The surface that the binder covers on this target is a greasy patch with polar and acidic edges. Strand residues supply part of the patch, and the loops around them supply the rest. The target is a Lysinibacillus protein annotated as an Activator of Hsp90 ATPase homologue 1/2-like C-terminal domain-containing protein, and the sequence used may be only one domain of it. The binder is a nanobody, a single antibody domain that reaches its target mainly through three variable loops, CDR1 to CDR3. The structures and binding effects described here were all computed, not measured. Both chains are numbered sequentially from their first residue.

Target sequence: MEYKENKSSISIDVSLEKVWHAITDAELLTKWYAPGSTWEIPRLEAGEQIIFTLMPNSHNQLTEKLPMTLTIENVSIHQQFSFYLDIPETLIAISLADDMGKTTVTFNTSGYEASLANLKALLEGNEIPFV

Starting nanobody, the first reference: DVQLQESGGGLVQAGGSLRLSCAASGSTSGIRIMGWWRQAPGKEREFVARITKNGGVTLADSVKGRFTISIDSAENTLALQMNRLKPEDTAVYYCFAFTSLYYWGQGTQVTVSS

Predicted complex (target, then binder):
Amino acid sequence: MEYKENKSSISIDVSLEKVWHAITDAELLTKWYAPGSTWEIPRLEAGEQIIFTLMPNSHNQLTEKLPMTLTIENVSIHQQFSFYLDIPETLIAISLADDMGKTTVTFNTSGYEASLANLKALLEGNEIPFV
Amino acid sequence: DVQLQESGGGLVQAGGSLRLSCAASGSTSGIRIMGWWRQAPGKEREFVARITKNGGVTLADSVKGRFTISIDSAENTLALQMNRLKPEDTAVYYCFAFTSLYYWGQGTQVTVSS
Repeated sequence: MEYKENKSSISIDVSLEKVWHAITDAELLTKWYAPGSTWEIPRLEAGEQIIFTLMPNSHNQLTEKLPMTLTIENVSIHQQFSFYLDIPETLIAISLADDMGKTTVTFNTSGYEASLANLKALLEGNEIPFV
Repeated sequence: DVQLQESGGGLVQAGGSLRLSCAASGSTSGIRIMGWWRQAPGKEREFVARITKNGGVTLADSVKGRFTISIDSAENTLALQMNRLKPEDTAVYYCFAFTSLYYWGQGTQVTVSS
């Protein structure tokens, strides 16, 4: 079953290249994707591992940091960055498209509206709204 | 935000059964995956089971044939039926929910005595 409304998307008034950097750079990802939870990307290549570390907060009730190993599925420069979560059979894909000098950023699943608003704010020089 | 509350843990003899429950509250309409992780003292977390909103189930190899995961969507309640328990199943069991972010409960202790 295909859910066409199962995507999250936003238009950002910056170039593909600048957005690509923000979605593939560990320090930038740490600022917008899930602020405060860190990313380590030793090699940006398909099949390589990412360490995403979920930090304790009131919602997850963790007493210590929780590192999660993600596996890169696709690195298509300026087009798509995708990875598997450590929840089995769960792929997250971020796709970019040029739209008259702006960049449309699309996640392959719903629920990323807050993260996308953070990315837009970061790249357009505004304060990140969802921390 | 999603809040998760586990229940049903306890002490049981090897070969016995337990049923864990996890109630989800808050902004639950966006939950796409729910499941269970467990952590024994001094060990890394281990994936146990997950179920998607469409009913797709994945179980860790170590629990296949013994554990069953189910969800009551009307109650937003996740269940883990654990049968034929072994001492190595002893752990704190954490309910999780995934929207685009991970949400975790406080955990419930399961102790299996030999």

On the target, L54, M68, L85, I87 and I92 form the greasy centre. D86 and E89 bring negative charge, P88 lies between I87 and E89, and T109 to Y112 form a more polar loop. In the starting model, the binder's I33, F96, F98 and Y102 covered the centre. Its R50 reached I87, P88 and E89, while R32 and S100 met the polar loop. Each round below was compared with the best design so far.

The first round tested R50E, in CDR2. For binding to the target, R50E was predicted to be strongly detrimental, and the reference stayed. R50 had formed a salt bridge with the target's E89, hydrogen-bonded to the backbone of P88 and rested against I87. The model could not place the E50 variant reliably. A likely reason is charge: glutamate would set a negative group near the negative E89.

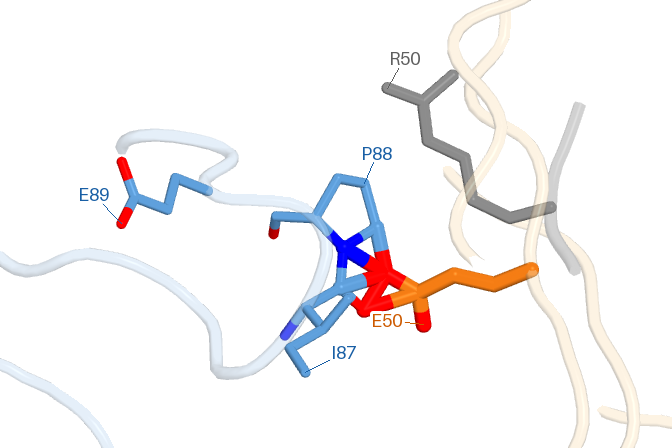
Close-up of R50E, with the old side chain in gray, the new one in orange and the target's I87, P88 and E89 in blue. Dashes in these pictures mark polar contacts in a single prediction; the description keeps to bonds found in a majority of the models.

The next round took S100Q, in CDR3. According to the structural model, S100Q decreased binding to the target, so the reference was kept. S100 had touched the target's G111 and Y112 and hydrogen-bonded to the backbone of G111. Q100 still touched both residues, but exchanged that hydrogen bond for one to S115. The longer side chain probably suited this close contact less well.

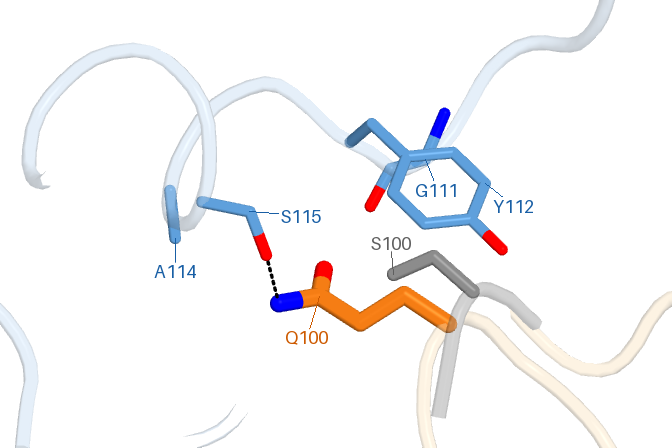
Close-up of S100Q beside the target's G111, Y112, A114 and S115.

Four mutations came together in R50Y/N54S/F96P/Y102T, two in CDR2 and two in CDR3. The variant was scored against the reference, and its predicted binding was judged far worse, so none was carried forward. The original residues had contacted E89 and P88 (R50), Y3 (N54), I87 (F96), and M68, I87 and D86 (Y102). No trustworthy placement replaced those contacts. Losing the charge of R50 and two aromatic rings may have contributed, but the round cannot divide the blame.

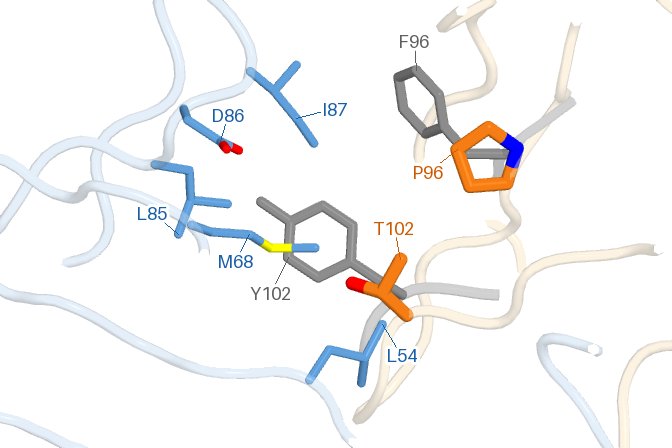
Close-up of Y102T and F96P, laid onto the earlier design's pose, with the target's L54, M68, L85, D86 and I87.

L101I, in CDR3, was evaluated for its effect on binding to the target, and the predicted call was strongly unfavorable. The reference remained in place. L101 had made only marginal contact with the target's A34, and the model gave no dependable position for I101. The two side chains are similar in size and greasiness, so the contacts do not explain so large a predicted drop.

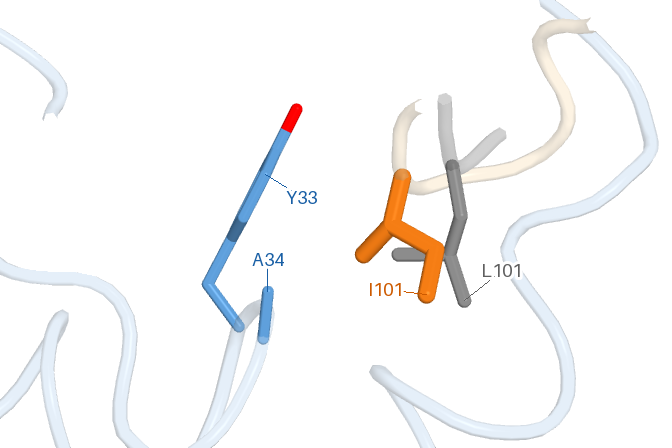
Close-up of L101I near the target's Y33 and A34.

The following round combined N54W/T58H in CDR2 with S100H/Y102V in CDR3. The way I see it, this set was a large predicted loss for binding, and the reference did not change. T58 had rested on the target's P88 and hydrogen-bonded to E89, while Y102 had covered M68 and I87 and hydrogen-bonded to D86. The variant's own contacts could not be read with any confidence. Valine lacks tyrosine's ring and hydroxyl, which may have mattered, but three other mutations accompanied it.

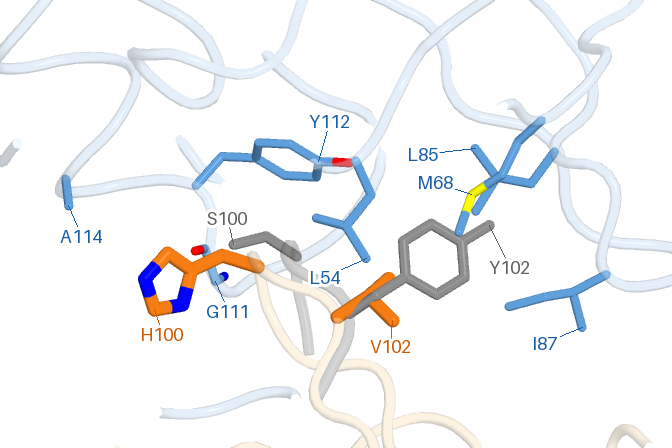
Close-up of S100H and Y102V, laid onto the earlier design's pose, with the target's L54, M68, L85, I87, G111, Y112 and A114.

R32V/T58S/R50Y changed one CDR1 position and two in CDR2. For binding to the target, the set was predicted to be strongly detrimental, and it was dropped. R32 had hydrogen-bonded to the target's T109, and R50 had held E89. Valine and tyrosine removed both positive charges, a plausible cost beside an acidic edge. With the variant's placement uncertain, the part played by each mutation stayed open.

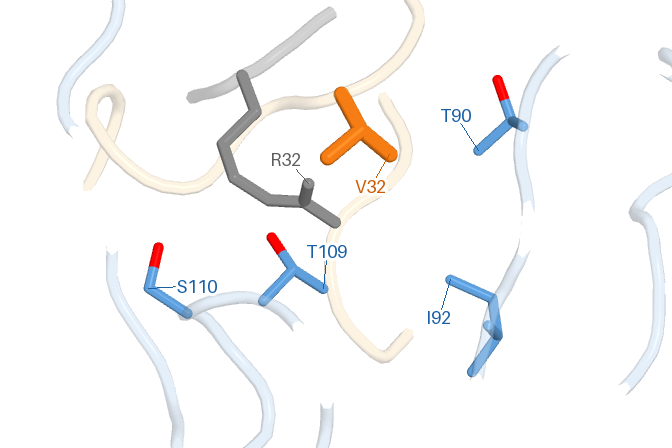
Close-up of R32V beside the target's T90, I92, T109 and S110.

S100E returned to the CDR3 position facing the target's G111 and Y112. According to the structural model, S100E decreased binding to the target, and the reference held. E100 kept its contact with both residues but lost the hydrogen bond that S100 had made to the backbone of G111. As with glutamine, a side chain bulkier than serine seemed ill suited here.

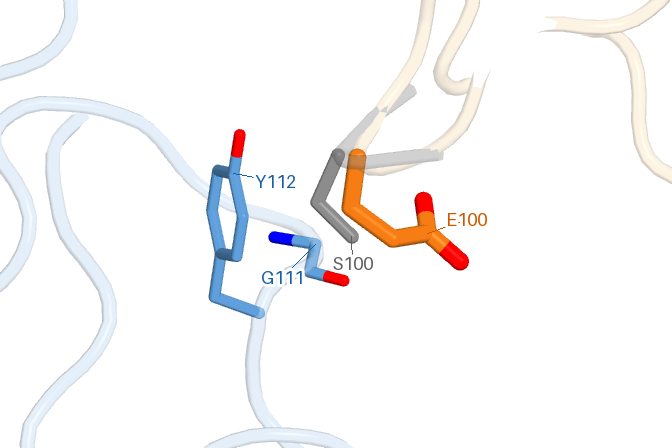
Close-up of S100E beside the target's G111 and Y112.

The next variant joined N54G/V57I in CDR2 to S100G/Y102F in CDR3. Scored against the reference, it was judged equivalent in predicted binding, so the reference was not replaced. G54 lost the contact with the target's Y3, and residue 57 had no steady contact before or after. G100 made a hydrogen bond from its own backbone to Y112. F102 gave up the bond to D86 but covered L85 as well as M68 and I87. These losses and gains may have offset one another.

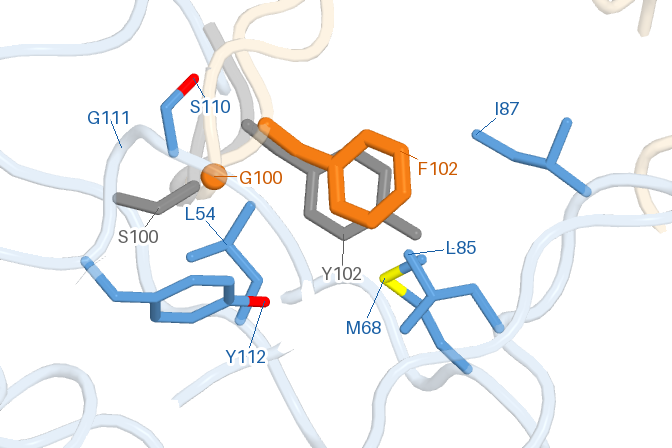
Close-up of Y102F and S100G with the target's L54, M68, L85, I87, S110, G111 and Y112.

R32T/L101R/Y102W was evaluated for its effect on binding to the target, and the predicted call was unfavorable. It was not carried forward. T32 kept only a weak touch on the target's T109 and S110, without the hydrogen bond of R32. R101 brushed H59, F130 and V131. W102 covered F52, L54, M68 and L85, but lost I87 and the hydrogen bond to D86. A larger ring therefore did not ensure a better predicted fit, though its own effect was not isolated.

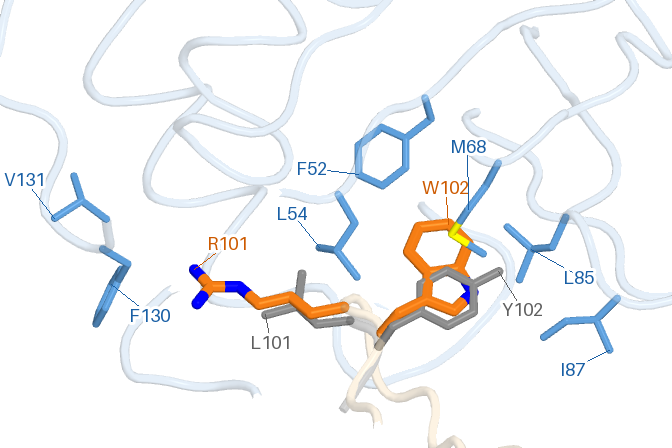
Close-up of Y102W and L101R with the target's F52, L54, M68, L85, I87, F130 and V131.

R50S tested the CDR2 arginine alone. The way I see it, R50S was a predicted loss for binding, and the reference was retained. S50 only grazed the target's I87, without the salt bridge to E89 or the hydrogen bond to the backbone of P88. The neighboring T58 also lost its hydrogen bond to E89. Serine is probably too short, and has no charge, to do the arginine's work.

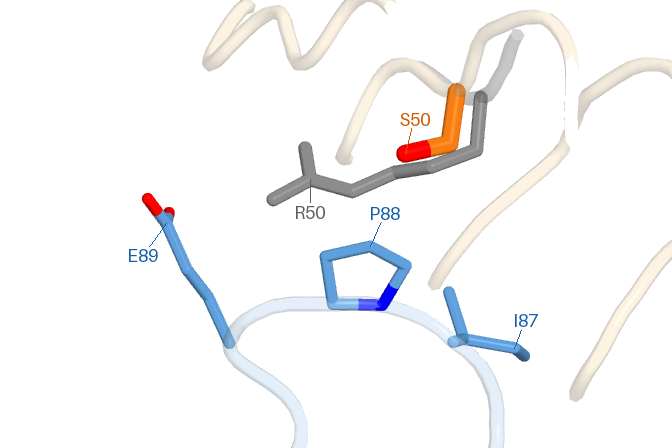
Close-up of R50S beside the target's I87, P88 and E89.

R32Y/T58Y/F96S altered one position in each variable loop. For binding to the target, the set was predicted to be strongly detrimental, and the reference stood. F96 had lain against the target's I87, R32 had bonded to T109, and T58 had met P88 and E89. The new contacts could not be established. Exchanging phenylalanine for small, polar serine beside a greasy residue may have hurt, but the three effects cannot be separated.

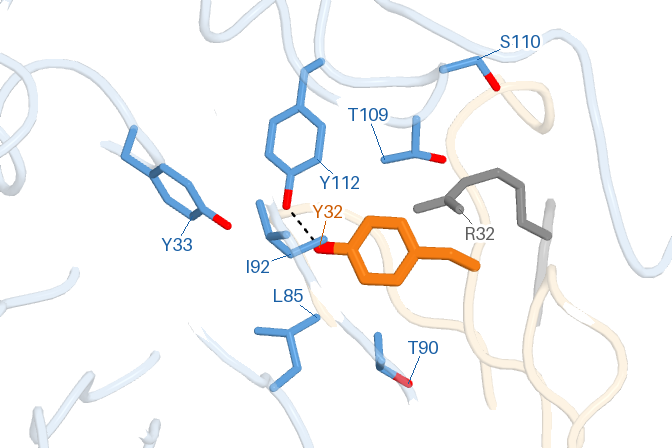
Close-up of R32Y with the target's Y33, L85, T90, I92, T109, S110 and Y112.

I33M in CDR1, R50K in CDR2 and F96Y/T99I in CDR3 were then tried together. According to the structural model, the set greatly decreased binding to the target, and it was set aside. I33 had covered the target's I87 and T90, and T99 had no steady contact. Lysine keeps the positive charge of R50, so lost charge cannot account for this result. Without a reliable placement, the cause remained unclear.

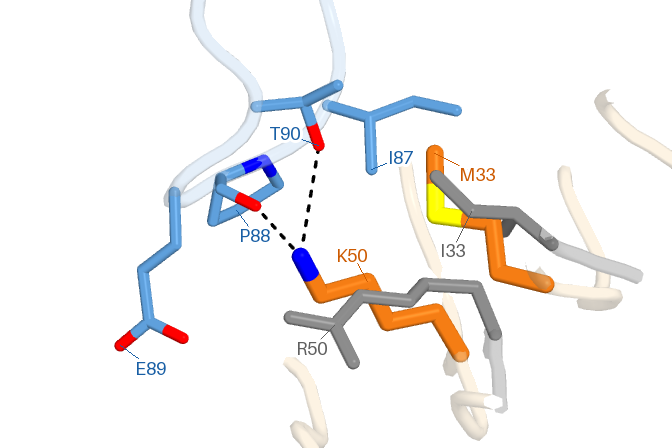
Close-up of R50K and I33M with the target's I87, P88, E89 and T90.

The next round made R32E/T58S/Y102R/Y103N. Scored against the reference, this variant was judged far worse in predicted binding, and the reference was unchanged. Y102 had covered the target's greasy M68 and I87, and Y103 had lightly met H59. A charged arginine would probably sit poorly in that greasy setting. The model was unsure of the whole arrangement, however, and the mutations were not tested singly.

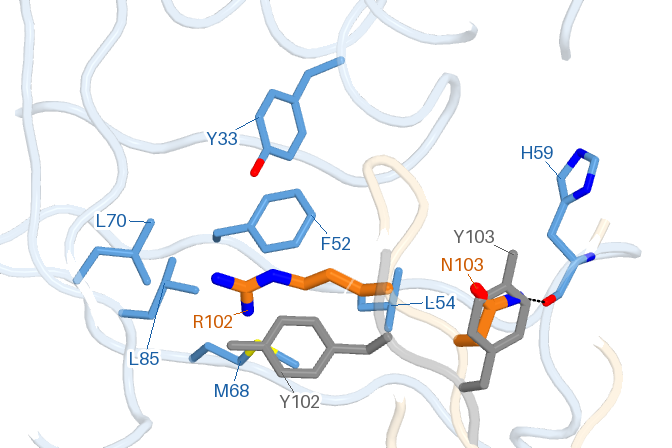
Close-up of Y102R and Y103N with the target's Y33, F52, L54, H59, M68, L70 and L85.

R32K, in CDR1, was evaluated for its effect on binding to the target, and the predicted call was favorable. It became the new reference. K32 kept the hydrogen bond to the target's T109 and added one to the backbone of S110. Both residues are positively charged, so the extra hydrogen bond is the simplest explanation for the predicted gain.

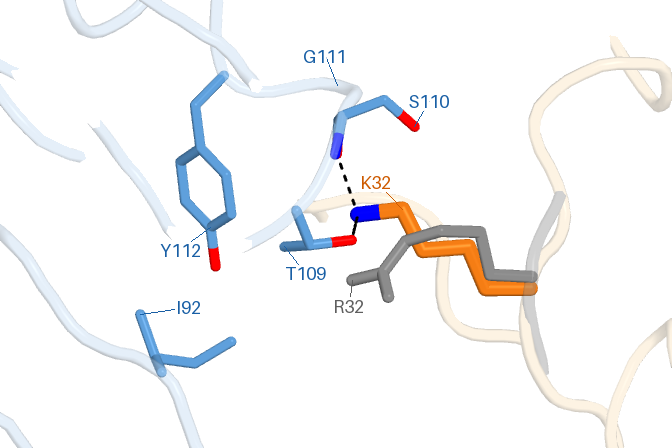
Close-up of R32K with the target's I92, T109, S110, G111 and Y112.

On that background came K53R/T58A in CDR2 and F98W/S100G in CDR3. The way I see it, the set was a predicted gain for binding, and all four mutations were carried forward. W98 covered the target's T90 and Y112 in addition to the L85, I87 and I92 already met by F98. A58 stayed on P88 but lost the bond to E89, G100 touched G111 and Y112 only lightly, and K32 lost its bond to T109. Residue 53 had no steady contact. The larger aromatic surface of tryptophan may have outweighed the losses, although the mutations were never separated.

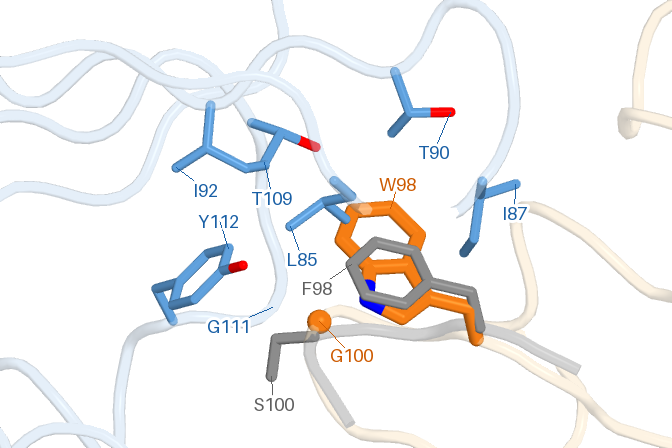
Close-up of F98W and S100G with the target's L85, I87, T90, I92, T109, G111 and Y112.

G56S in CDR2 and L101A/Y102F in CDR3 followed. For binding to the target, the set was predicted to be beneficial, and it became the reference. F102 covered the same target residues as Y102 had, L54, M68 and I87, while residues 56 and 101 had no steady contact before or after. Removing a hydroxyl from greasy surroundings may have helped, but the listed contacts do not show where the gain arose.

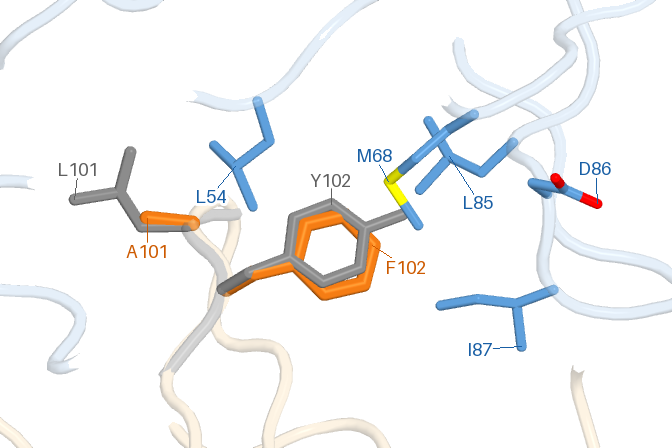
Close-up of Y102F and L101A with the target's L54, M68, L85, D86 and I87.

K32T/I33L in CDR1 and W98L/F102N in CDR3 were made next. According to the structural model, the set greatly decreased binding to the target, and the reference was kept. T32 still touched the target's S110 but lost the hydrogen bonds of K32. L33 met I87 and T90 only weakly, L98 kept L85 alone, and N102 merely skimmed L54 and M68. Contacts from the binder's W37 to M68 and from A58 to P88 also disappeared. The loss of aromatic cover probably contributed, alongside the other changes.

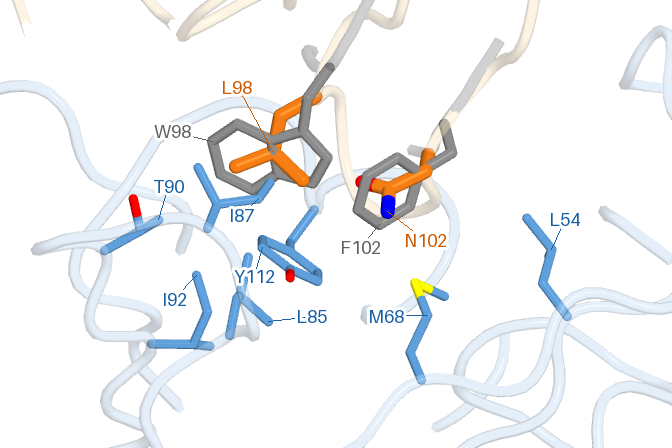
Close-up of W98L and F102N with the target's L54, M68, L85, I87, T90, I92 and Y112.

The best design overall was therefore the one that combined R32K, K53R, G56S, T58A, F98W, S100G, L101A and Y102F. Its predicted binding was far better than that of the starting nanobody, and its modelled interface was confident.

Best design: DVQLQESGGGLVQAGGSLRLSCAASGSTSGIKIMGWWRQAPGKEREFVARITRNGSVALADSVKGRFTISIDSAENTLALQMNRLKPEDTAVYYCFAWTGAFYWGQGTQVTVSS

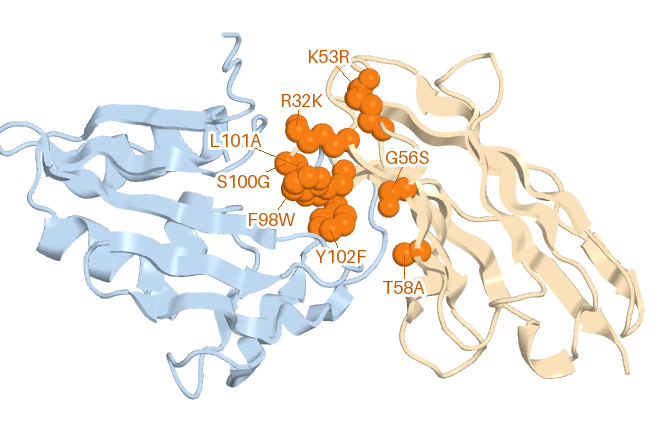
The whole final complex, with the target in pale blue, the binder in pale orange and the side chains that differ from the start shown as orange spheres.

Taken together, the predictions favored a binder that covers the target's greasy centre with aromatic side chains and meets its edges with positive charge. Position 50 gave the clearest lesson: arginine served I87, P88 and E89, and both glutamate and serine were predicted to be worse when tested alone. Lysine failed there only in a crowded set, so its own effect is unknown. At position 32, lysine was favored over arginine on its own, while the uncharged or acidic replacements appeared only in losing combinations.

In CDR3, the predictions favored tryptophan at 98 and phenylalanine at 102, though each arrived with other mutations. Phenylalanine at 96 was retained, as every set that changed it was predicted to be far worse. Position 100 favored something small: glutamine and glutamate were each unfavorable alone, whereas glycine appeared in an equivalent set and a better one. Alanine at 58 was acceptable against P88 within a winning set. Position 101 calls for caution, because isoleucine was predicted to be very harmful while alanine sat in a better design, and the contacts explain neither. The framework residues W37, R45, F47 and W104 also lined the modelled interface but were never varied, so their importance is untested. What to avoid, on these predictions, is negative charge at 50, bulk at 100, and polar or small replacements for the aromatic residues over the centre.